# Designing a minibinder against DnaJ

The starting design is a 94-residue minibinder that rests its second helix and third strand against the chaperone protein DnaJ from Bacteroidales. All structures and binding outcomes here are computed predictions rather than measurements.

The target sequence, possibly one domain of the protein: MSKKSEILTIEPSNFFGSIHDERYTSTGHDCSYCNGRGYFTPRQVGHDEYEDNLCPVCGGTGRLKAEITIHWVSDSKEQKTNM

The starting binder: GYKRVSLNFSGLSDSEIERVLTEVIEENYSDGFPLYIVAIEKDAGSISEAQRVKAVIRRVLERMYREKGVIVEGESYEQNENGYLKIDIKLLPN

The binder's helix runs from target Glu6, Leu8 and Tyr24, past Glu22, to a loop bearing Phe15. Its strand lies beside a target strand, pairing backbone to backbone with Arg23. Each variant is made from, and compared with, the best design so far, called the reference. Substitutions are always in the binder.

1. Binder Glu62, in the helix, hydrogen-bonds to target Asn14 and touches Phe15, while Glu78, in the strand, rests against target Arg23. What's the verdict on E62K with E78Y? Neutral: predicted binding is essentially unchanged. Lys62 keeps the Phe15 contact without the hydrogen bond, and Tyr78 still meets Arg23, suggesting that the bond is dispensable here.

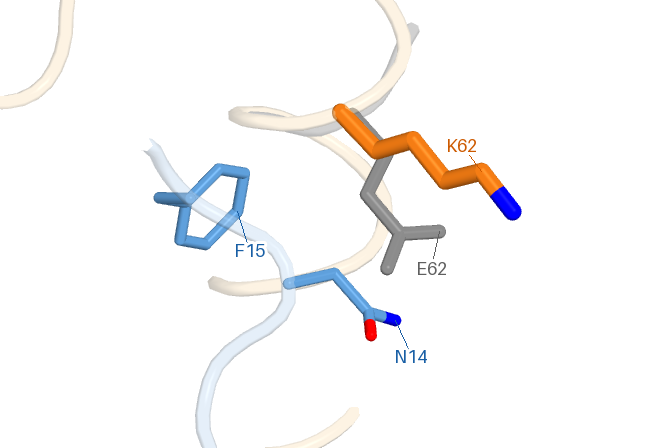
E62K beside target Asn14 and Phe15, with the old side chain gray, the new one orange and target residues blue. The close-ups each come from a single predicted structure, whose polar contacts are dashed; the discussion ignores those that don't recur across predictions.

2. Binder Val53 sits in the helix without a lasting target contact. Is V53I predicted to strengthen or weaken binding? Neither; it stays about the same. Isoleucine also makes no steady contact, so its extra carbon probably adds nothing to the interface.

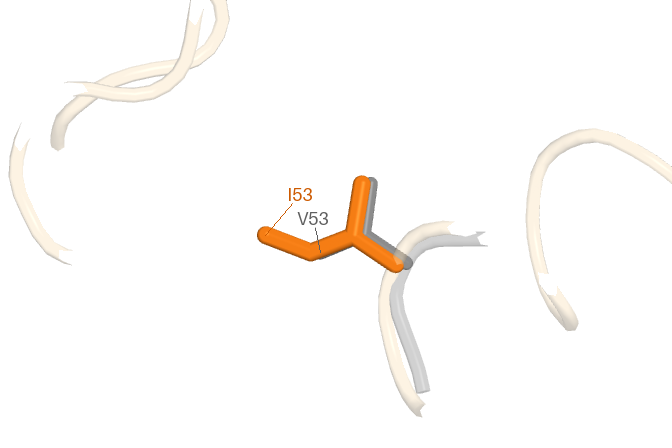
V53I, with no target residue near enough to draw.

3. In the binder's strand, Gly74 grazes target Ser18 and His20, and Tyr77 pairs with the backbone of target Arg23. Does the variant with G74N and Y77T retain less affinity than the reference? No, it is predicted to retain about the same. Asn74 stays peripheral, while Thr77 keeps the pairing, extends it to target Asp21 and touches Glu22 and Tyr24. Binder Gln51 and Lys54 lose hydrogen bonds, perhaps offsetting those gains.

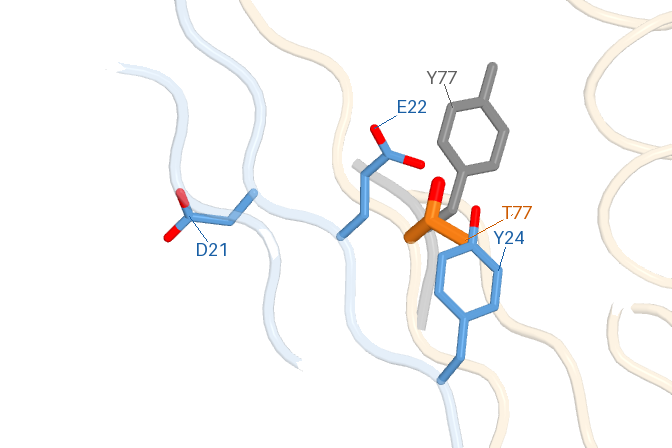
Y77T with target Asp21, Glu22 and Tyr24.

4. Along the same strand, Val72 leans on target Phe15, and Ser76 skims target His20 and Asp21. What's the binding verdict on V72I with S76R? Indifferent: no real change is predicted. Ile72 stays on Phe15, and Arg76 reaches target Ile19 and forms a salt bridge with Asp21. That bridge may only repay the cost of drawing charges away from water.

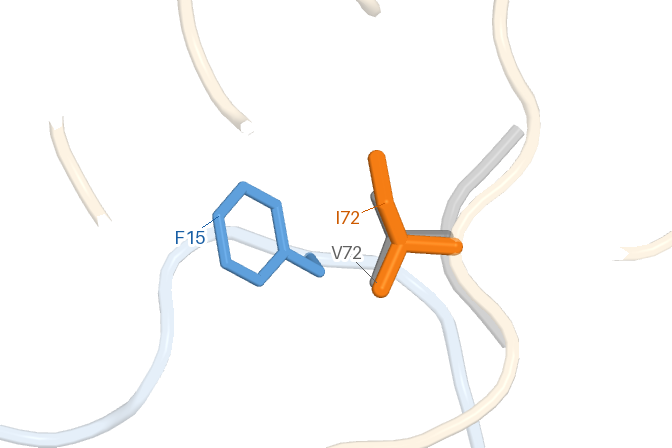
V72I next to target Phe15.

5. Binder Arg58, in the helix, bonds to the backbone of target Glu11, touches Ser13 and forms a salt bridge with Glu22. What does R58F do to binding? It leaves predicted binding about level. Phe58 lies against target Ser13 and Phe15, so nonpolar contact may compensate for the lost polar interactions.

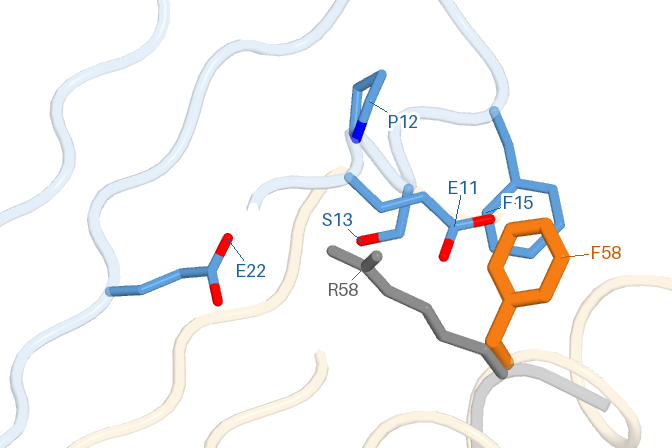
R58F among target Glu11, Pro12, Ser13, Phe15 and Glu22.

6. Binder Glu73, in the strand, only brushes target Gly17, Ser18 and His20. What's the verdict on E73V? Neutral, with modelled binding much the same. Val73 remains at the margin, which may be why. Binder Arg58 loses its salt bridge to target Glu22 at no apparent cost.

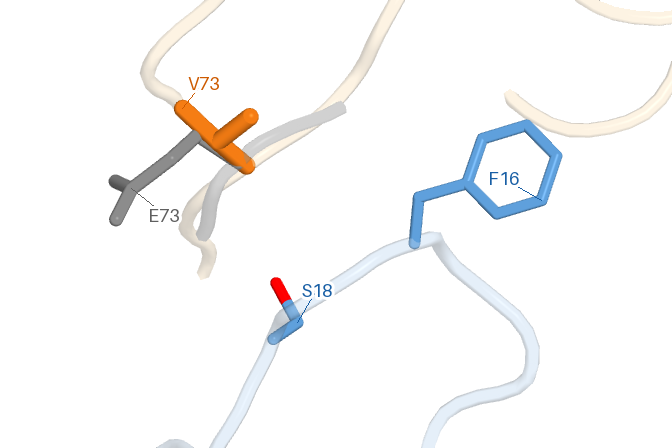
E73V near target Phe16 and Ser18.

7. Binder Asn80, at the strand's end, makes only glancing contact with target Thr25. Is N80D predicted to strengthen or weaken binding? Neither; the prediction hardly moves. Asp80 is just as loosely placed against Thr25, and its new charge appears to find no partner.

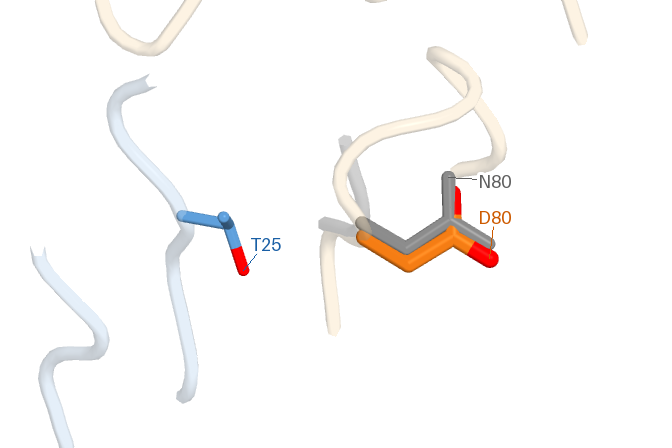
N80D beside target Thr25.

8. Binder Tyr77 holds target Arg23 through backbone hydrogen bonding. Does the Y77D variant retain less affinity than the reference? Yes, it is predicted to retain less, and the binder can no longer be placed reliably. Threonine was tolerated in variant 3, so the missing ring is an unlikely sole cause. Aspartate favors strands poorly and may also be repelled by target Asp21 and Glu22.

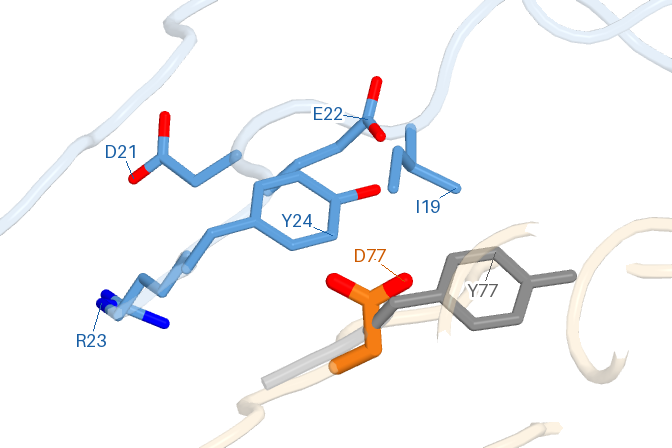
Y77D with target Ile19, Asp21, Glu22, Arg23 and Tyr24.

9. Binder Leu61, in the helix, presses against target Phe15, and binder Glu78 meets target Arg23. What's the binding verdict on L61G with E78I? Unfavorable: predicted binding is weaker, and no dependable arrangement emerges. Glycine removes a nonpolar side chain and can loosen a helix, making it a plausible cause, though its effect cannot be separated from that of E78I.

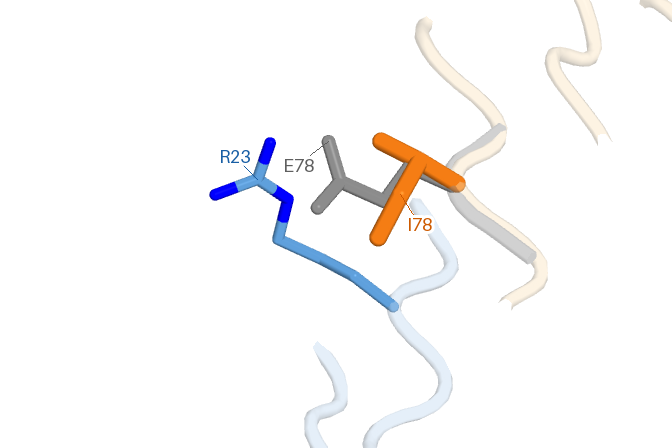
E78I next to target Arg23.

10. Binder Ile47, in the helix, nestles against target Glu6, Leu8 and Tyr24, while Glu75, in the strand, hydrogen-bonds to target Ser13 and touches Phe15. What do I47L and E75D do to binding? They leave it about unchanged in the prediction. Leu47 keeps the same neighbors, and the shorter Asp75 loses Ser13 but retains Phe15, which binder Arg58 now also touches. Both substitutions seem conservative enough to fit.

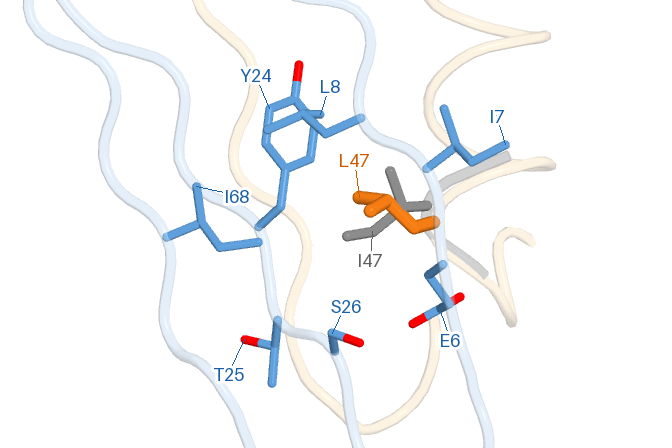
I47L among target Glu6, Ile7, Leu8, Tyr24, Thr25, Ser26 and Ile68.

11. Binder Ser48, in the helix, scarcely reaches target Glu6, whereas binder Glu75 engages target Ser13 and Phe15. What's the verdict on S48D with E75Y? Unfavorable, with weaker predicted binding and an uncertain placement. Tyrosine may crowd the target loop, or aspartate may repel Glu6; the variant does not distinguish these possibilities.

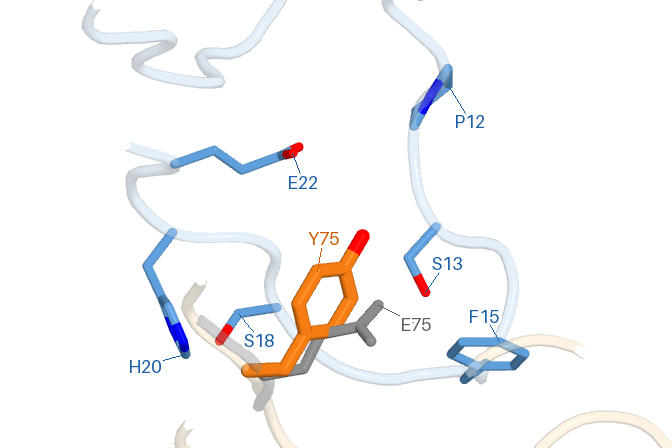
E75Y with target Pro12, Ser13, Phe15, Ser18, His20 and Glu22.

12. Binder Ile47 contacts target Glu6, Leu8 and Tyr24, and its backbone bonds to Glu6. Is I47L alone predicted to strengthen or weaken binding? Neither; it stays about the same. Leu47 loses touch with Leu8 but preserves the rest, suggesting that either branched side chain serves in this setting.

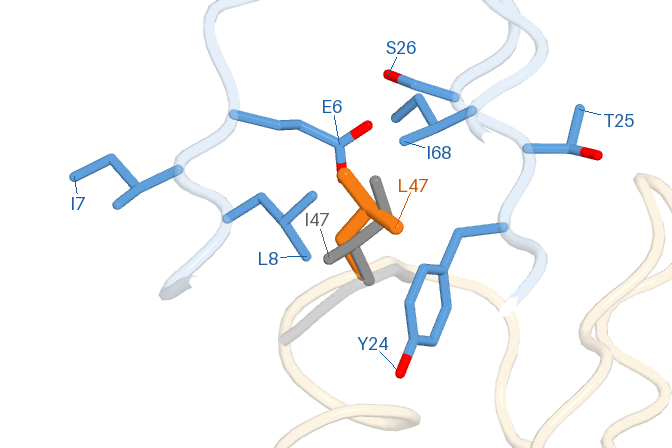
I47L with target Glu6, Ile7, Leu8, Tyr24, Thr25, Ser26 and Ile68.

13. Binder Gln79, in the strand, pairs with target Arg23, lies against Tyr24 and hydrogen-bonds with Thr25. Does the Q79F variant retain less affinity than the reference? No, it is predicted to hold more, and it replaces the starting design as the reference. Phe79 stays against Tyr24 and pairs backbone to backbone with both Arg23 and Thr25, while binder Glu75 gains pairing with target Ile19. Aromatic packing and better strand pairing may outweigh the contacts lost from binder Ala50 to target Tyr24 and from binder Arg58 to target Glu11.

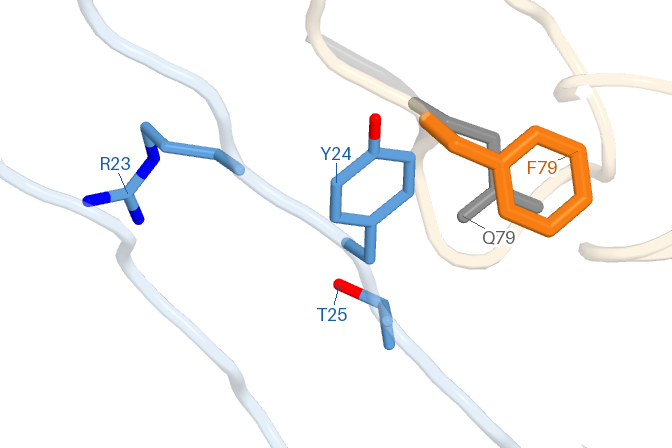
Q79F beside target Arg23, Tyr24 and Thr25.

14. Binder Gln51, in the helix, bonds to the backbone of target Ile7 and Thr9 and touches Leu8; binder Glu73 skims target Phe16, Gly17 and Ser18. What's the binding verdict on Q51Y with E73H? Unfavorable: weaker binding is predicted. Tyr51 meets Leu8, Thr9 and Tyr24 and keeps the Thr9 bond, but loses the one to Ile7, while His73 pairs with the Ser18 backbone. Glutamine's amide, which both donates and accepts hydrogen bonds, may suit that backbone better, though either substitution could be responsible.

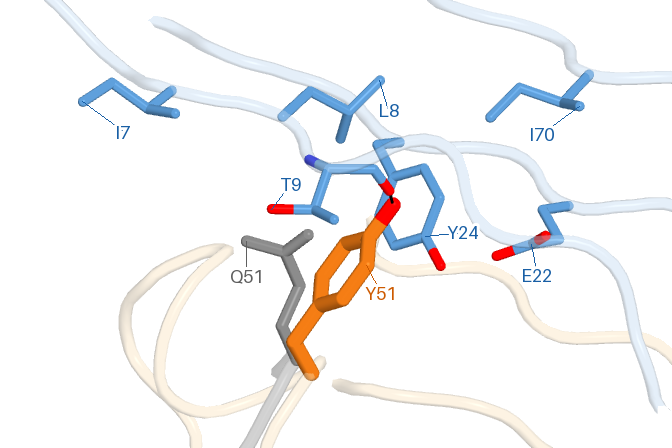
Q51Y among target Ile7, Leu8, Thr9, Glu22, Tyr24 and Ile70.

15. Binder Ile47 still contacts target Glu6, Leu8 and Tyr24, and Glu81, in a binder loop, touches target Thr25 and forms a salt bridge with Lys65. What do I47L and E81D do to binding? They leave computed binding much as it was. Leu47 keeps its packing without the backbone bond to Glu6, and binder Arg58 regains its bond to target Glu11. Asp81 preserves glutamate's contacts, so little seems to change overall.

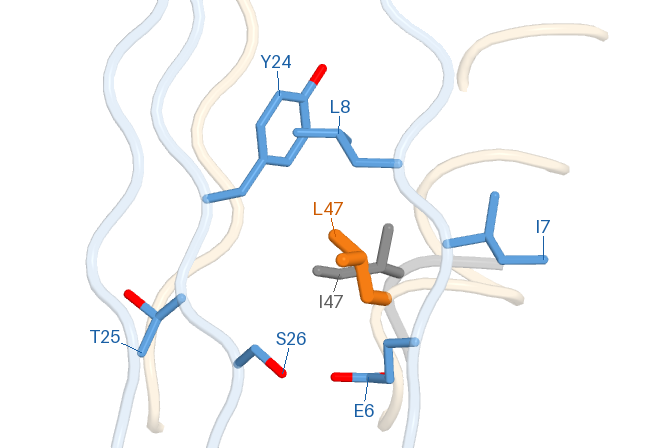
I47L near target Glu6, Ile7, Leu8, Tyr24, Thr25 and Ser26.

16. Binder Glu62 engages target Asn14 and Phe15, and binder Glu78 adjoins target Arg23. What's the verdict on E62H with E78L? Unfavorable, with weaker modelled binding. The packing persists, but the Asn14 bond disappears, as does the pairing of binder Glu75 with target Ile19. Variant 1 lost the same Asn14 bond and both negative charges harmlessly, so reduced strand pairing is a likelier, if unproven, explanation.

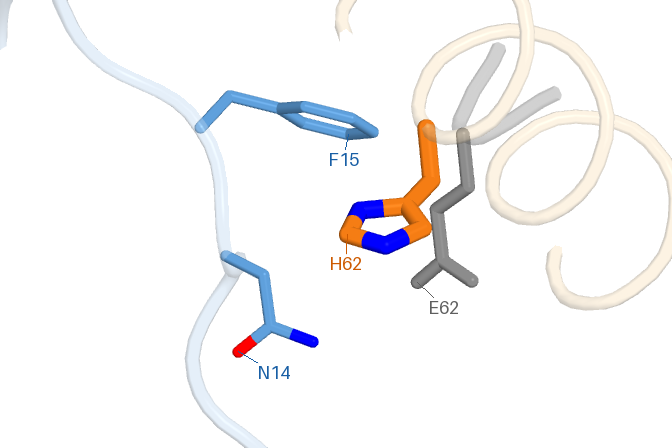
E62H beside target Asn14 and Phe15.

17. Binder Glu73 grazes the target loop, while binder Glu75 bonds to target Ser13, touches Phe15 and pairs with Ile19. Is E73R with E75F predicted to strengthen or weaken binding? It is predicted to weaken it greatly, leaving no trustworthy placement. As in variant 11, a bulky ring at position 75 may fit poorly, although both variants carry another substitution.

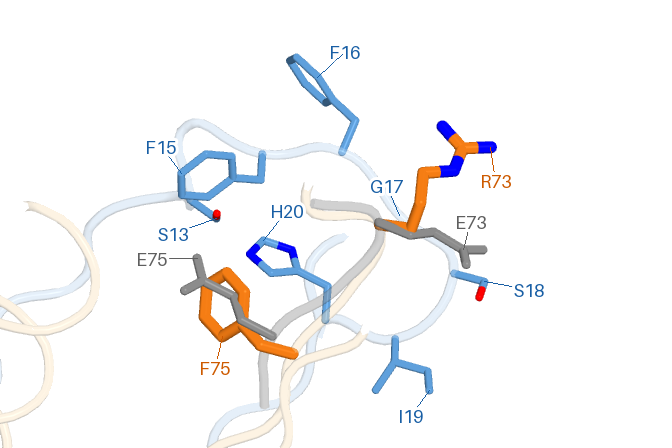
E75F and E73R, laid onto the reference's pose, with target Ser13, Phe15, Phe16, Gly17, Ser18, Ile19 and His20.

18. Binder Ile47 sits against target Glu6, Leu8 and Tyr24, and binder Asn80 brushes target Thr25. Does the variant with I47L and N80D retain less affinity than the reference? No, it is predicted to hold far more, and it becomes the reference. Leu47 keeps the same partners and Asp80 has no steady contact, but the binder shifts. Binder Lys54 now leans on target Tyr24, and binder Arg58 and Glu62 bond to target Glu11 and Ser13 respectively, while binder Glu75 releases Ser13 and Ile19. Local contacts do not explain the gain. Each substitution alone was neutral in the starting design, so it may depend on their combination or on Phe79.

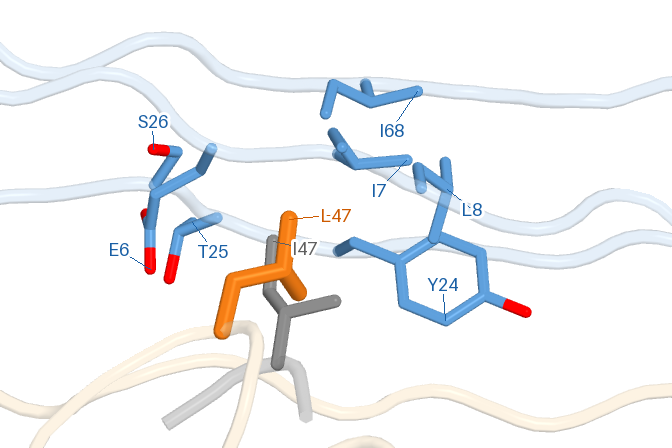
I47L amid target Glu6, Ile7, Leu8, Tyr24, Thr25, Ser26 and Ile68.

The best design overall carries I47L, Q79F and N80D, and is predicted to bind far better than the start, with a confidently modelled interface.

Its sequence: GYKRVSLNFSGLSDSEIERVLTEVIEENYSDGFPLYIVAIEKDAGSLSEAQRVKAVIRRVLERMYREKGVIVEGESYEFDENGYLKIDIKLLPN

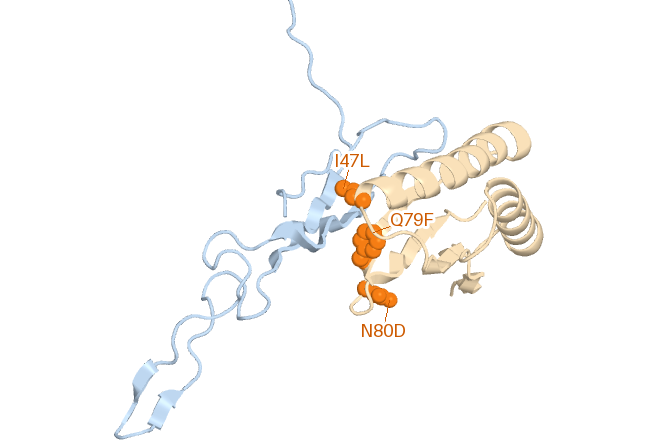
The final complex, with the target pale blue, the binder pale orange and side chains that differ from the start as orange spheres.

What does this target want from a binder? The predictions favor a strand that pairs extensively with the target's backbone. In the final design, binder Val72 pairs with target Phe15, Glu73 with Asp21, Glu75 with Asp21 and Arg23, and Tyr77 with Arg23 and Thr25. Strand-friendly tyrosine or threonine suits position 77, and an acidic residue suits 75. Binder Glu78 adds a salt bridge to target Arg23. Phenylalanine at 79, the only substitution to help alone, first meets target Tyr24 and, after the shift, Thr27. It does best alongside Leu47 and Asp80 together.

On the helix, the predictions favor a branched nonpolar side chain at 47 against target Leu8 and Tyr24, glutamine at 51 for the backbone of target Ile7 and Thr9, and keeping Lys54 beside target Glu22. Binder Arg58, Leu61, Glu62 and Tyr65 gather around target Phe15, and position 58 also accepts phenylalanine.

The predictions argue most directly against aspartate at 77. From paired substitutions, they also caution against aromatic rings at 75, glycine at 61, tyrosine at 51, and histidine at 62 combined with leucine at 78.